# CDR3 swaps in a nanobody against a mycobacterial AraC family protein

The target is an AraC family ligand binding domain-containing protein from *Mycobacterium tuberculosis*.

Target sequence: MSENSHHRLATTSLTLPPGARIERHRHPSHQIVYPSAGAVSVTTHAGTWITPVNRAIWIPAGCWHQHKFHGHTQFHGVALDPQRYRGGPATPTVLAVNPLMRELIIACSVSYTHL

Starting nanobody, numbered sequentially along the chain: QVQLQESGGGLVQAGGSLRLSCAASGNIDNRNEIGWYRQAPGKEREFVAGIKRDGGTEYADSVKGRFTISRDNAKNTVYLQMNSLKPEDTAVYYCAVRERNRPLGGYIYYYWGQGTQVTVSS

Computed backbone of the complex, before any changes:
């Protein structure tokens, strides 16, 4: 938890070897999970999805989830404040990712001050 | 690029002790921790203990006061001293390299060992 990143998006950009995982956890923000290379499995109470590079998954605030990574993966996580973004799905949801959306997600995960 | 080798498992009577070792080959980032997990037959793998490079430790409630994790940075090795062993501690014990998922919580597990069997007989 970063003390000095509270003013903007909380973002994650990770390079992961095959077989890596993020253990089951939850947080008060909504999250968009996107692999720009490789693939990620996301497991929630509602099921497990494998999201390749043309898909992302929306994880609602407070939802317990875990990740597994398949092949060498470039992982991007974008956290959204539920008080500022109130229109998202209430359940885990797969999102299609077009080329513009892909570049926006990657840009947000690299820099929290520009979109 | 990192390989983990567990050793020190075996058969022991209840109330006994074992010391497990996890030797790491390759570079481990200084933000990474080494943790121990265990998996009993028919059960899911569960966290046991973890240690940061700076010495900070964390334990599962089921092992607090009985198990002690430590590290020797010069040997790139982490130890799990297991005292007052119980039959319910019987499992394959795995070590893993992990990092805190800083913005959102949880741990990222980058590499796993192959495991070492611990059997505690009554």
């Amino acid at each position: 938890m970063s003390e000095n990143s509270h003013h903007r998006l909380a973002t994650t950009s990770l390079t992961l070897p095959p077989g890596a995982r993020i253990e089951r956890h939850r947080h008060p923000s909504h999250q968009i999970v996107y692999p720009s290379a490789g693939a990620v499995s996301v497991t929630t109470h509602a099921g497990t999805w494998i999201t390749p590079v043309n898909r992302a998954i929306w994880i609602p605030a407070g939802c317990w989830h875990q990740h597994k990574f398949h092949g060498h993966t470039q992982f991007h996580g974008v956290a959204l404040d539920p008080q500022r973004y109130r229109g998202g799905p209430a359940t885990p949801t797969v999102l299609a990712v077009n080329p513009l959306m892909r570049e926006l997600i990657i840009a947000c995960s690299v820099s929290y001050t520009h979109l | 690029q990192v390989q983990l080798q567990e050793s020190g498992g075996g058969l022991v009577q209840a109330g006994g002790s074992l010391r497990l070792s996890c030797a790491a080959s390759g570079n481990i980032d200084n933000r990474n921790e080494i943790g121990w997990y265990r998996q009993a037959p028919g059960k899911e793998r569960e966290f046991v203990a973890g240690i940061k490079r700076d010495g900070g430790t964390e334990y599962a409630d089921s092992v607090k006061g009985r198990f002690t994790i430590s590290r020797d940075n010069a040997k790139n090795t982490v130890y799990l001293q297991m005292n007052s062993l119980k039959p319910e501690d019987t499992a394959v014990y795995y070590c893993a390299v992990r990092e805190r998922n800083r913005p959102l919580g949880g741990y990222i597990y980058y590499y796993w060992g192959q495991g070492t069997q611990v059997t505690v007989s009554s």

All structures and outcomes here are computed rather than measured, so every effect on binding is a prediction.

## Trial 1: L104I

L104I is a predicted loss for binding. In the binder's CDR3, Leu104 lies against target His27 and Gln31. Isoleucine keeps His27 but trades Gln31 for Gly77 and Ala79, while binder Asn101 gains a hydrogen bond to target Thr12. The two side chains are equally large, so branching nearer the backbone may be the poorer fit. The starting design remains the incumbent, the best so far.

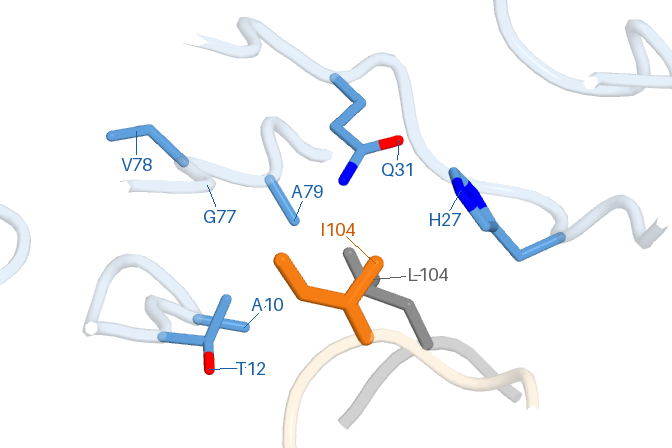
L104I near target His27, Gln31, Gly77 and Ala79, with the old side chain gray, the new one orange and target residues blue. These views use one predicted model apiece and draw its polar contacts as dashes; the text goes by what most predictions agree on, which may be fewer bonds.

## Trial 2: Y107K

Y107K is likely a major setback, and it is dropped. Binder Tyr107 rests against target Glu23, and their backbones are hydrogen-bonded. With lysine, the binder cannot be placed reliably. A positive charge might seem suited to a glutamate, but the broad ring apparently offers support that a flexible chain cannot.

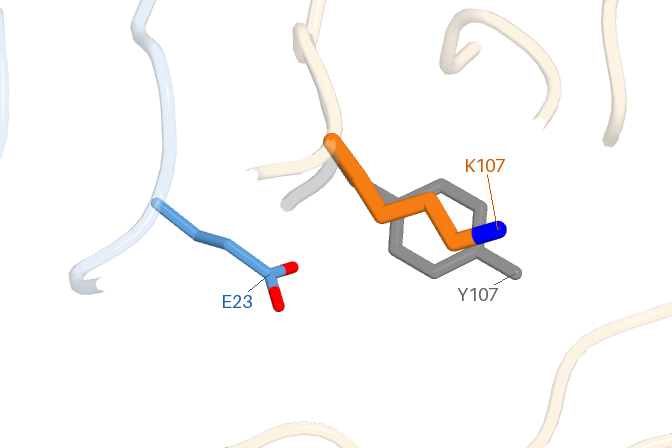
Y107K beside target Glu23.

## Trial 3: R102S

If R102S were made, binding would probably improve. Neither arginine nor serine at this CDR3 position holds a consistent contact with the target, so the contacts do not explain the gain. Shedding a long, charged side chain might help the loop settle. The R102S design becomes the incumbent.

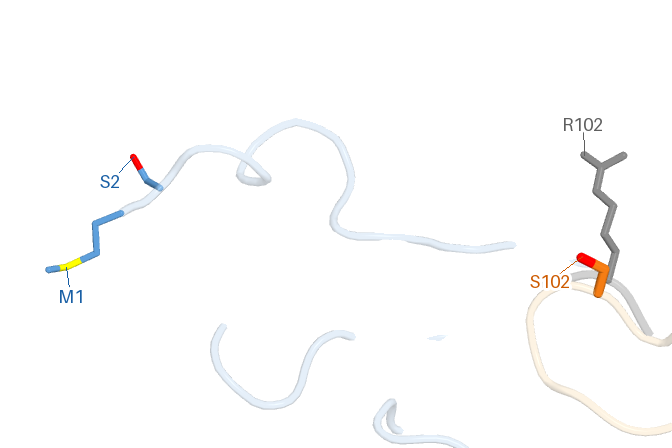
R102S with target Met1 and Ser2.

## Trial 4: G106A

G106A is a predicted gain for binding. Binder Gly106 only grazes target Glu23 and His25, whereas alanine sits against His25. Nearby, binder Pro103 gains a backbone hydrogen bond with target Ala10 and contact with Thr12, and binder Leu104 leaves target His27 and meets Ala10. Binder Asn101 and Tyr109 lose their packing against target Ile22 and Glu23, respectively.

The added methyl group may both fill a small space and restrict a flexible backbone. The incumbent now carries R102S and G106A.

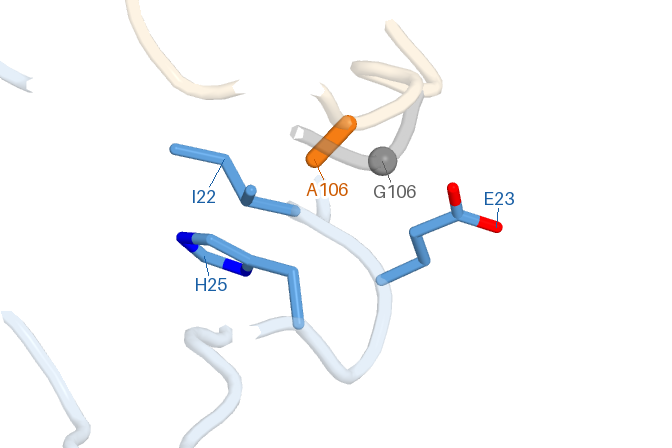
G106A near target Ile22, Glu23 and His25.

## Trial 5: I108V

I108V is likely a setback. Binder Ile108 nestles against target Leu14 and Ile22, and valine reaches the same residues. Being one carbon shorter, it presumably fills this hydrophobic patch less completely. Ile108 stays.

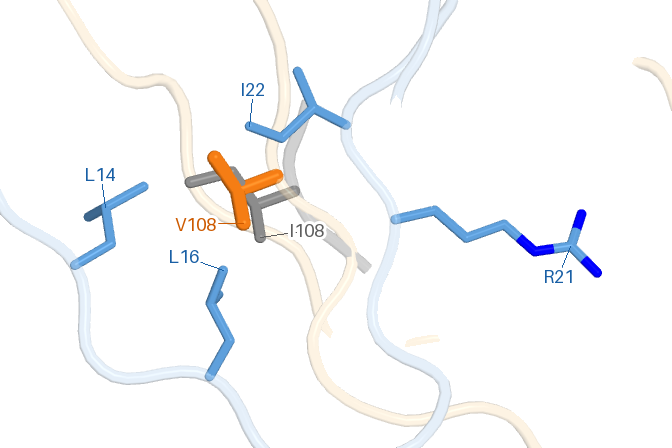
I108V among target Leu14, Leu16, Arg21 and Ile22.

## Trial 6: R100Y

With R100Y, binding would probably be about the same. Binder Arg100 has no lasting contact with the target, and tyrosine merely brushes target His7. Binder Leu104 exchanges target Ala10 for Phe75. Position 100 seems too peripheral for a ring to add much, and the incumbent stands.

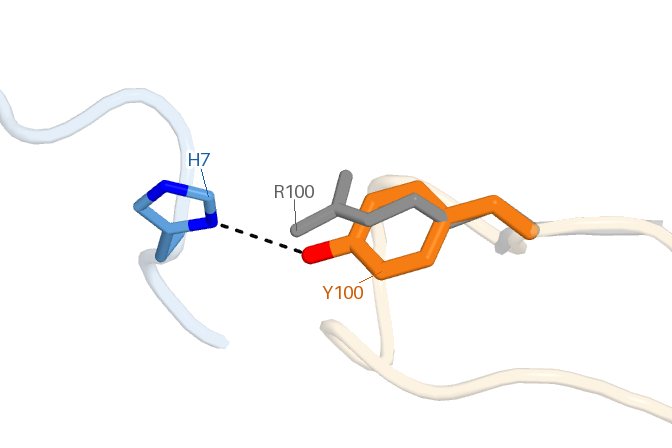
R100Y near target His7.

## Trial 7: N101V

N101V is a predicted loss for binding. In the incumbent, binder Asn101 hydrogen-bonds to target Thr12, which the nonpolar valine only skims. Binder Pro103 loses its hold on target Ala10 and Thr12, and binder Leu104 loses Ala10, although binder Tyr109 gains packing and a hydrogen bond with target Glu23. The asparagine's amide may anchor this end of the loop, and it is retained.

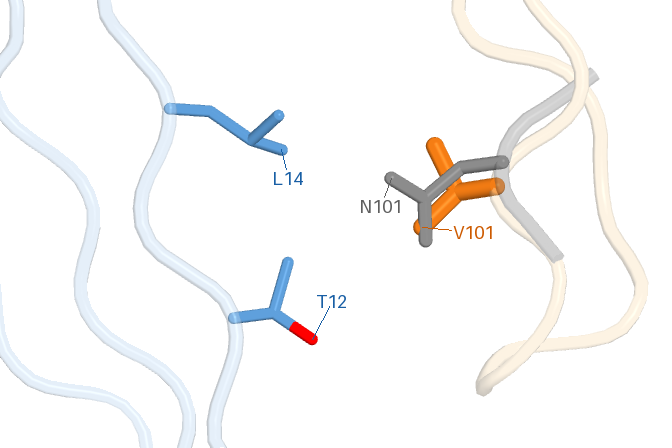
N101V beside target Thr12 and Leu14.

## Trial 8: P103W

P103W is likely a wash. Binder Pro103 makes a backbone hydrogen bond with target Ala10 and touches Thr12. Tryptophan gives up that bond but spreads across target Thr11, Thr12, Gln31, Gly77, Val78 and Ala79. Binder Ala106 and Tyr109 also gain contacts around target Arg21 and Glu23, while binder Leu104 loses target Ala10 and Thr12.

There is evidently room for a large ring, but its added surface seems only to offset what it displaces. The incumbent keeps proline.

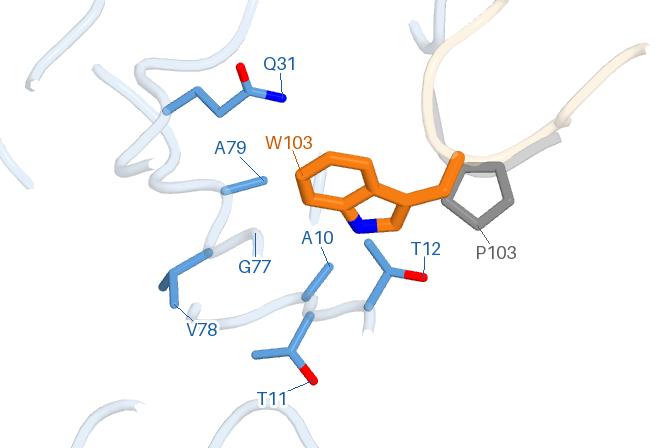
P103W against target Ala10, Thr11, Thr12, Gln31 and Gly77 to Ala79.

## Trial 9: A106K

If A106K were made, binding would probably be severely compromised. Binder Ala106 lies against target His25, and with lysine no dependable binding arrangement emerges. Since alanine outperforms glycine, the site appears to welcome a methyl group but not a long, charged chain. Ala106 stays.

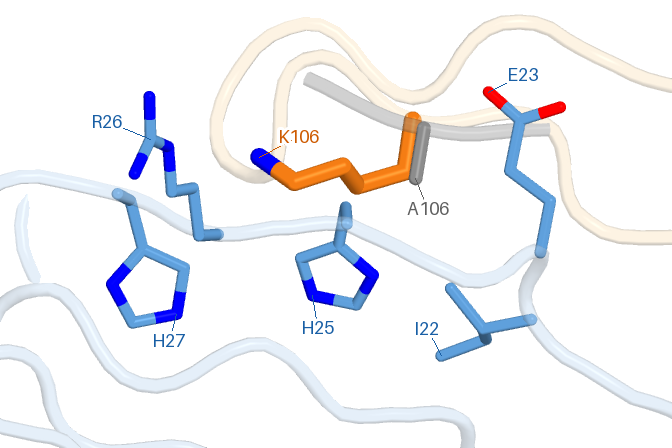
A106K near target Ile22, Glu23, His25, Arg26 and His27.

## Trial 10: N101D

N101D is a predicted loss for binding and is set aside. The hydrogen bond from binder Asn101 to target Thr12 disappears, leaving aspartate in marginal contact with target Leu14. Binder Leu104 also loses target Ala10. Aspartate has nearly the shape of asparagine but, like valine, lacks a side-chain hydrogen-bond donor, which suggests that the neutral amide is what matters.

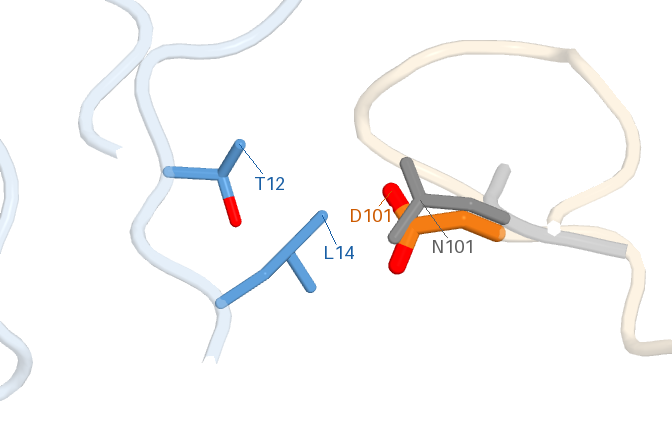
N101D beside target Thr12 and Leu14.

## Trial 11: Y107N

Y107N is likely a setback. At binder position 107, asparagine preserves tyrosine's backbone hydrogen bonding and its contact with target Glu23. The changes lie further along the loop: binder Pro103 and Leu104 both lose target Ala10, and Leu104 picks up Phe75. Taken with the lysine result, this suggests that the ring helps position the loop in a way that backbone bonds alone do not. Tyr107 is kept.

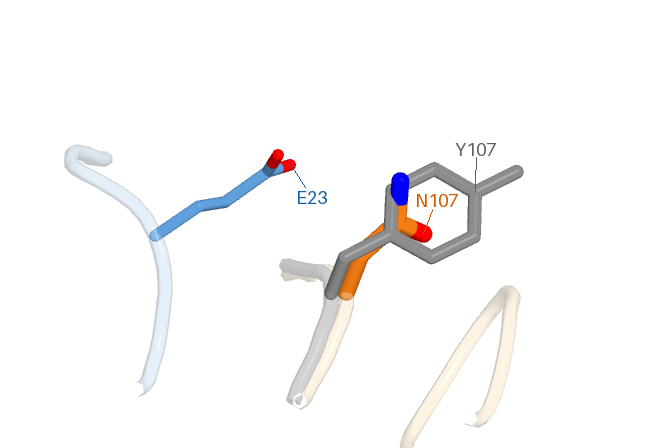
Y107N beside target Glu23.

## Trial 12: Y111M

With Y111M, binding would probably be weaker. Binder Tyr111, at the end of CDR3, leans on target Pro17, while methionine finds no stable partner. Aromatic rings often stack well on proline, and a flexible chain seems a poor substitute even when it is hydrophobic. The incumbent is unchanged.

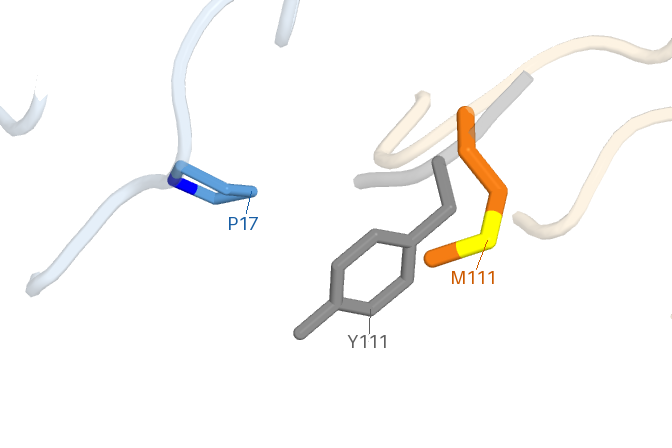
Y111M near target Pro17.

## Trial 13: L104R

L104R is predicted to be a large loss for binding, and it is discarded. In the incumbent, binder Leu104 fits against target Ala10, Thr12 and Ile22. Arginine makes no persistent contact, and binder Pro103 also comes away from target Ala10 and Thr12. Binder Tyr109 gains contact with target Arg21.

This largely nonpolar surface probably accommodates a charge poorly. The earlier isoleucine result suggests that shape matters as well.

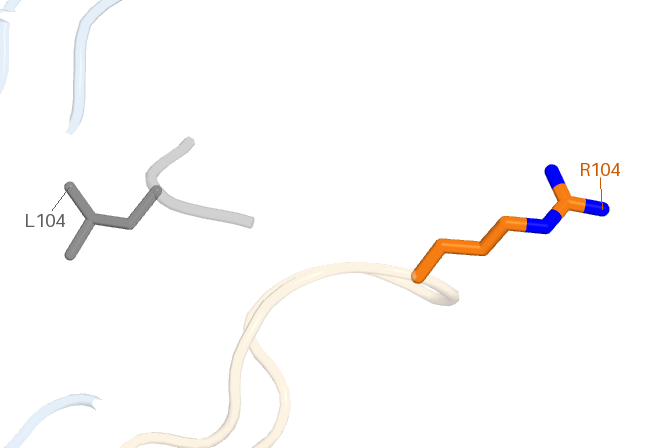
L104R, with the old binder laid onto the new pose and no target residue close enough to be drawn.

## Trial 14: Y109H

Y109H is likely a major setback. Binder Tyr109 makes a backbone hydrogen bond with target Arg21, which histidine keeps while adding contact with Glu23. However, binder Pro103 loses its bond to target Ala10, and binder Leu104 shifts from target Ala10 and Thr12 toward Gln31. The local contacts do not explain so large a drop, though the smaller, more polar ring may support the loop less well. Tyr109 stays.

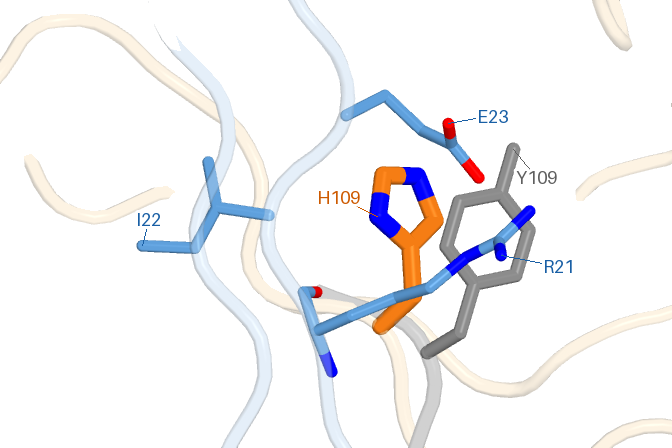
Y109H beside target Arg21, Ile22 and Glu23.

## Trial 15: Y110G

If Y110G were made, binding would probably be far weaker. Binder Tyr110 covers target Leu16 and Pro17, and with glycine the modelled complex becomes too uncertain to interpret. The swap both removes a ring from a hydrophobic surface and loosens the backbone, and either could contribute. It is not carried forward.

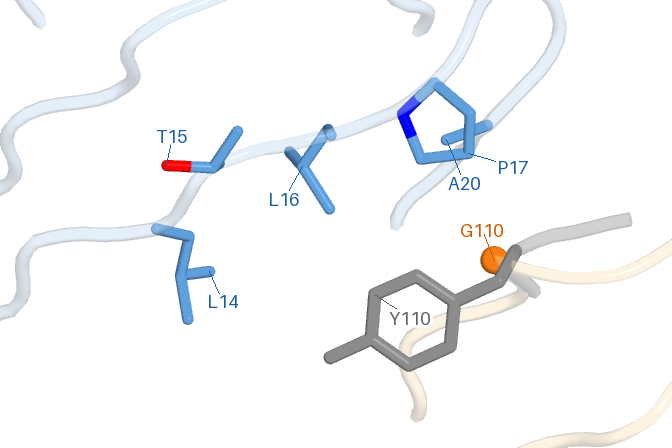
Y110G near target Leu14, Thr15, Leu16, Pro17 and Ala20.

## Trial 16: Y111K

Y111K is a large predicted loss for binding. Lysine does not maintain the contact that binder Tyr111 makes with target Pro17. Binder Pro103 loses target Ala10 and Thr12, and binder Leu104 loses Ala10, although binder Tyr109 gains packing and a hydrogen bond with target Glu23. Like methionine, lysine lacks a flat face to offer the proline, and its charge may explain why it fares worse. The incumbent stands.

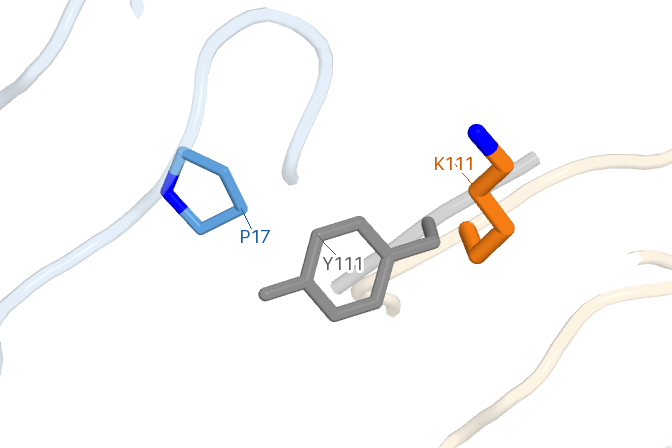
Y111K near target Pro17.

## The final design

The best design overall carries R102S and G106A. It is predicted to bind far better than the starting nanobody, although confidence in its modelled interface is only moderate.

Final sequence: QVQLQESGGGLVQAGGSLRLSCAASGNIDNRNEIGWYRQAPGKEREFVAGIKRDGGTEYADSVKGRFTISRDNAKNTVYLQMNSLKPEDTAVYYCAVRERNSPLGAYIYYYWGQGTQVTVSS

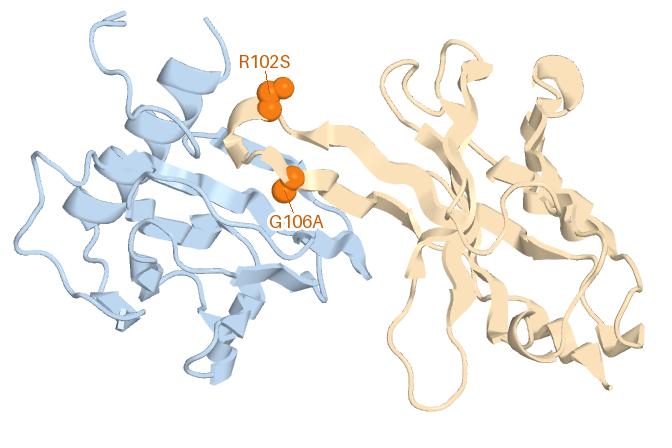
The whole final complex, with the target pale blue, the binder pale orange and the side chains that differ from the start as orange spheres.

## What this target wants from a binder

The predictions favor a CDR3 that runs along the target's strand at Arg21 to Glu23, held by backbone hydrogen bonds from binder Tyr107 and Tyr109. Those bonds can survive a swap that lowers predicted binding, so the side chains matter too, and tyrosine is preferred at both positions. Alongside them, the models favor isoleucine at binder position 108 against target Leu14 and Ile22, tyrosine at 110 over target Leu16 and Pro17, and tyrosine at 111 against Pro17.

Earlier in the loop, they favor asparagine at binder position 101 to bond with target Thr12, leucine at 104 against target Ala10, Thr12 and Ile22, and alanine at 106 beside target His25. Serine is preferred to arginine at 102, despite making no consistent contact. Binder positions 100 and 103 are more forgiving, accepting tyrosine and tryptophan, respectively, without predicted gain.

The predictions argue most strongly against long, positively charged side chains at binder positions 104, 106, 107 and 111, and against histidine at 109 or glycine at 110. Even conservative swaps at 101, 104 and 108 carry a predicted cost. Binder framework residue Arg45 also lies close to the like charge of target Arg21, a possible liability that no trial tests.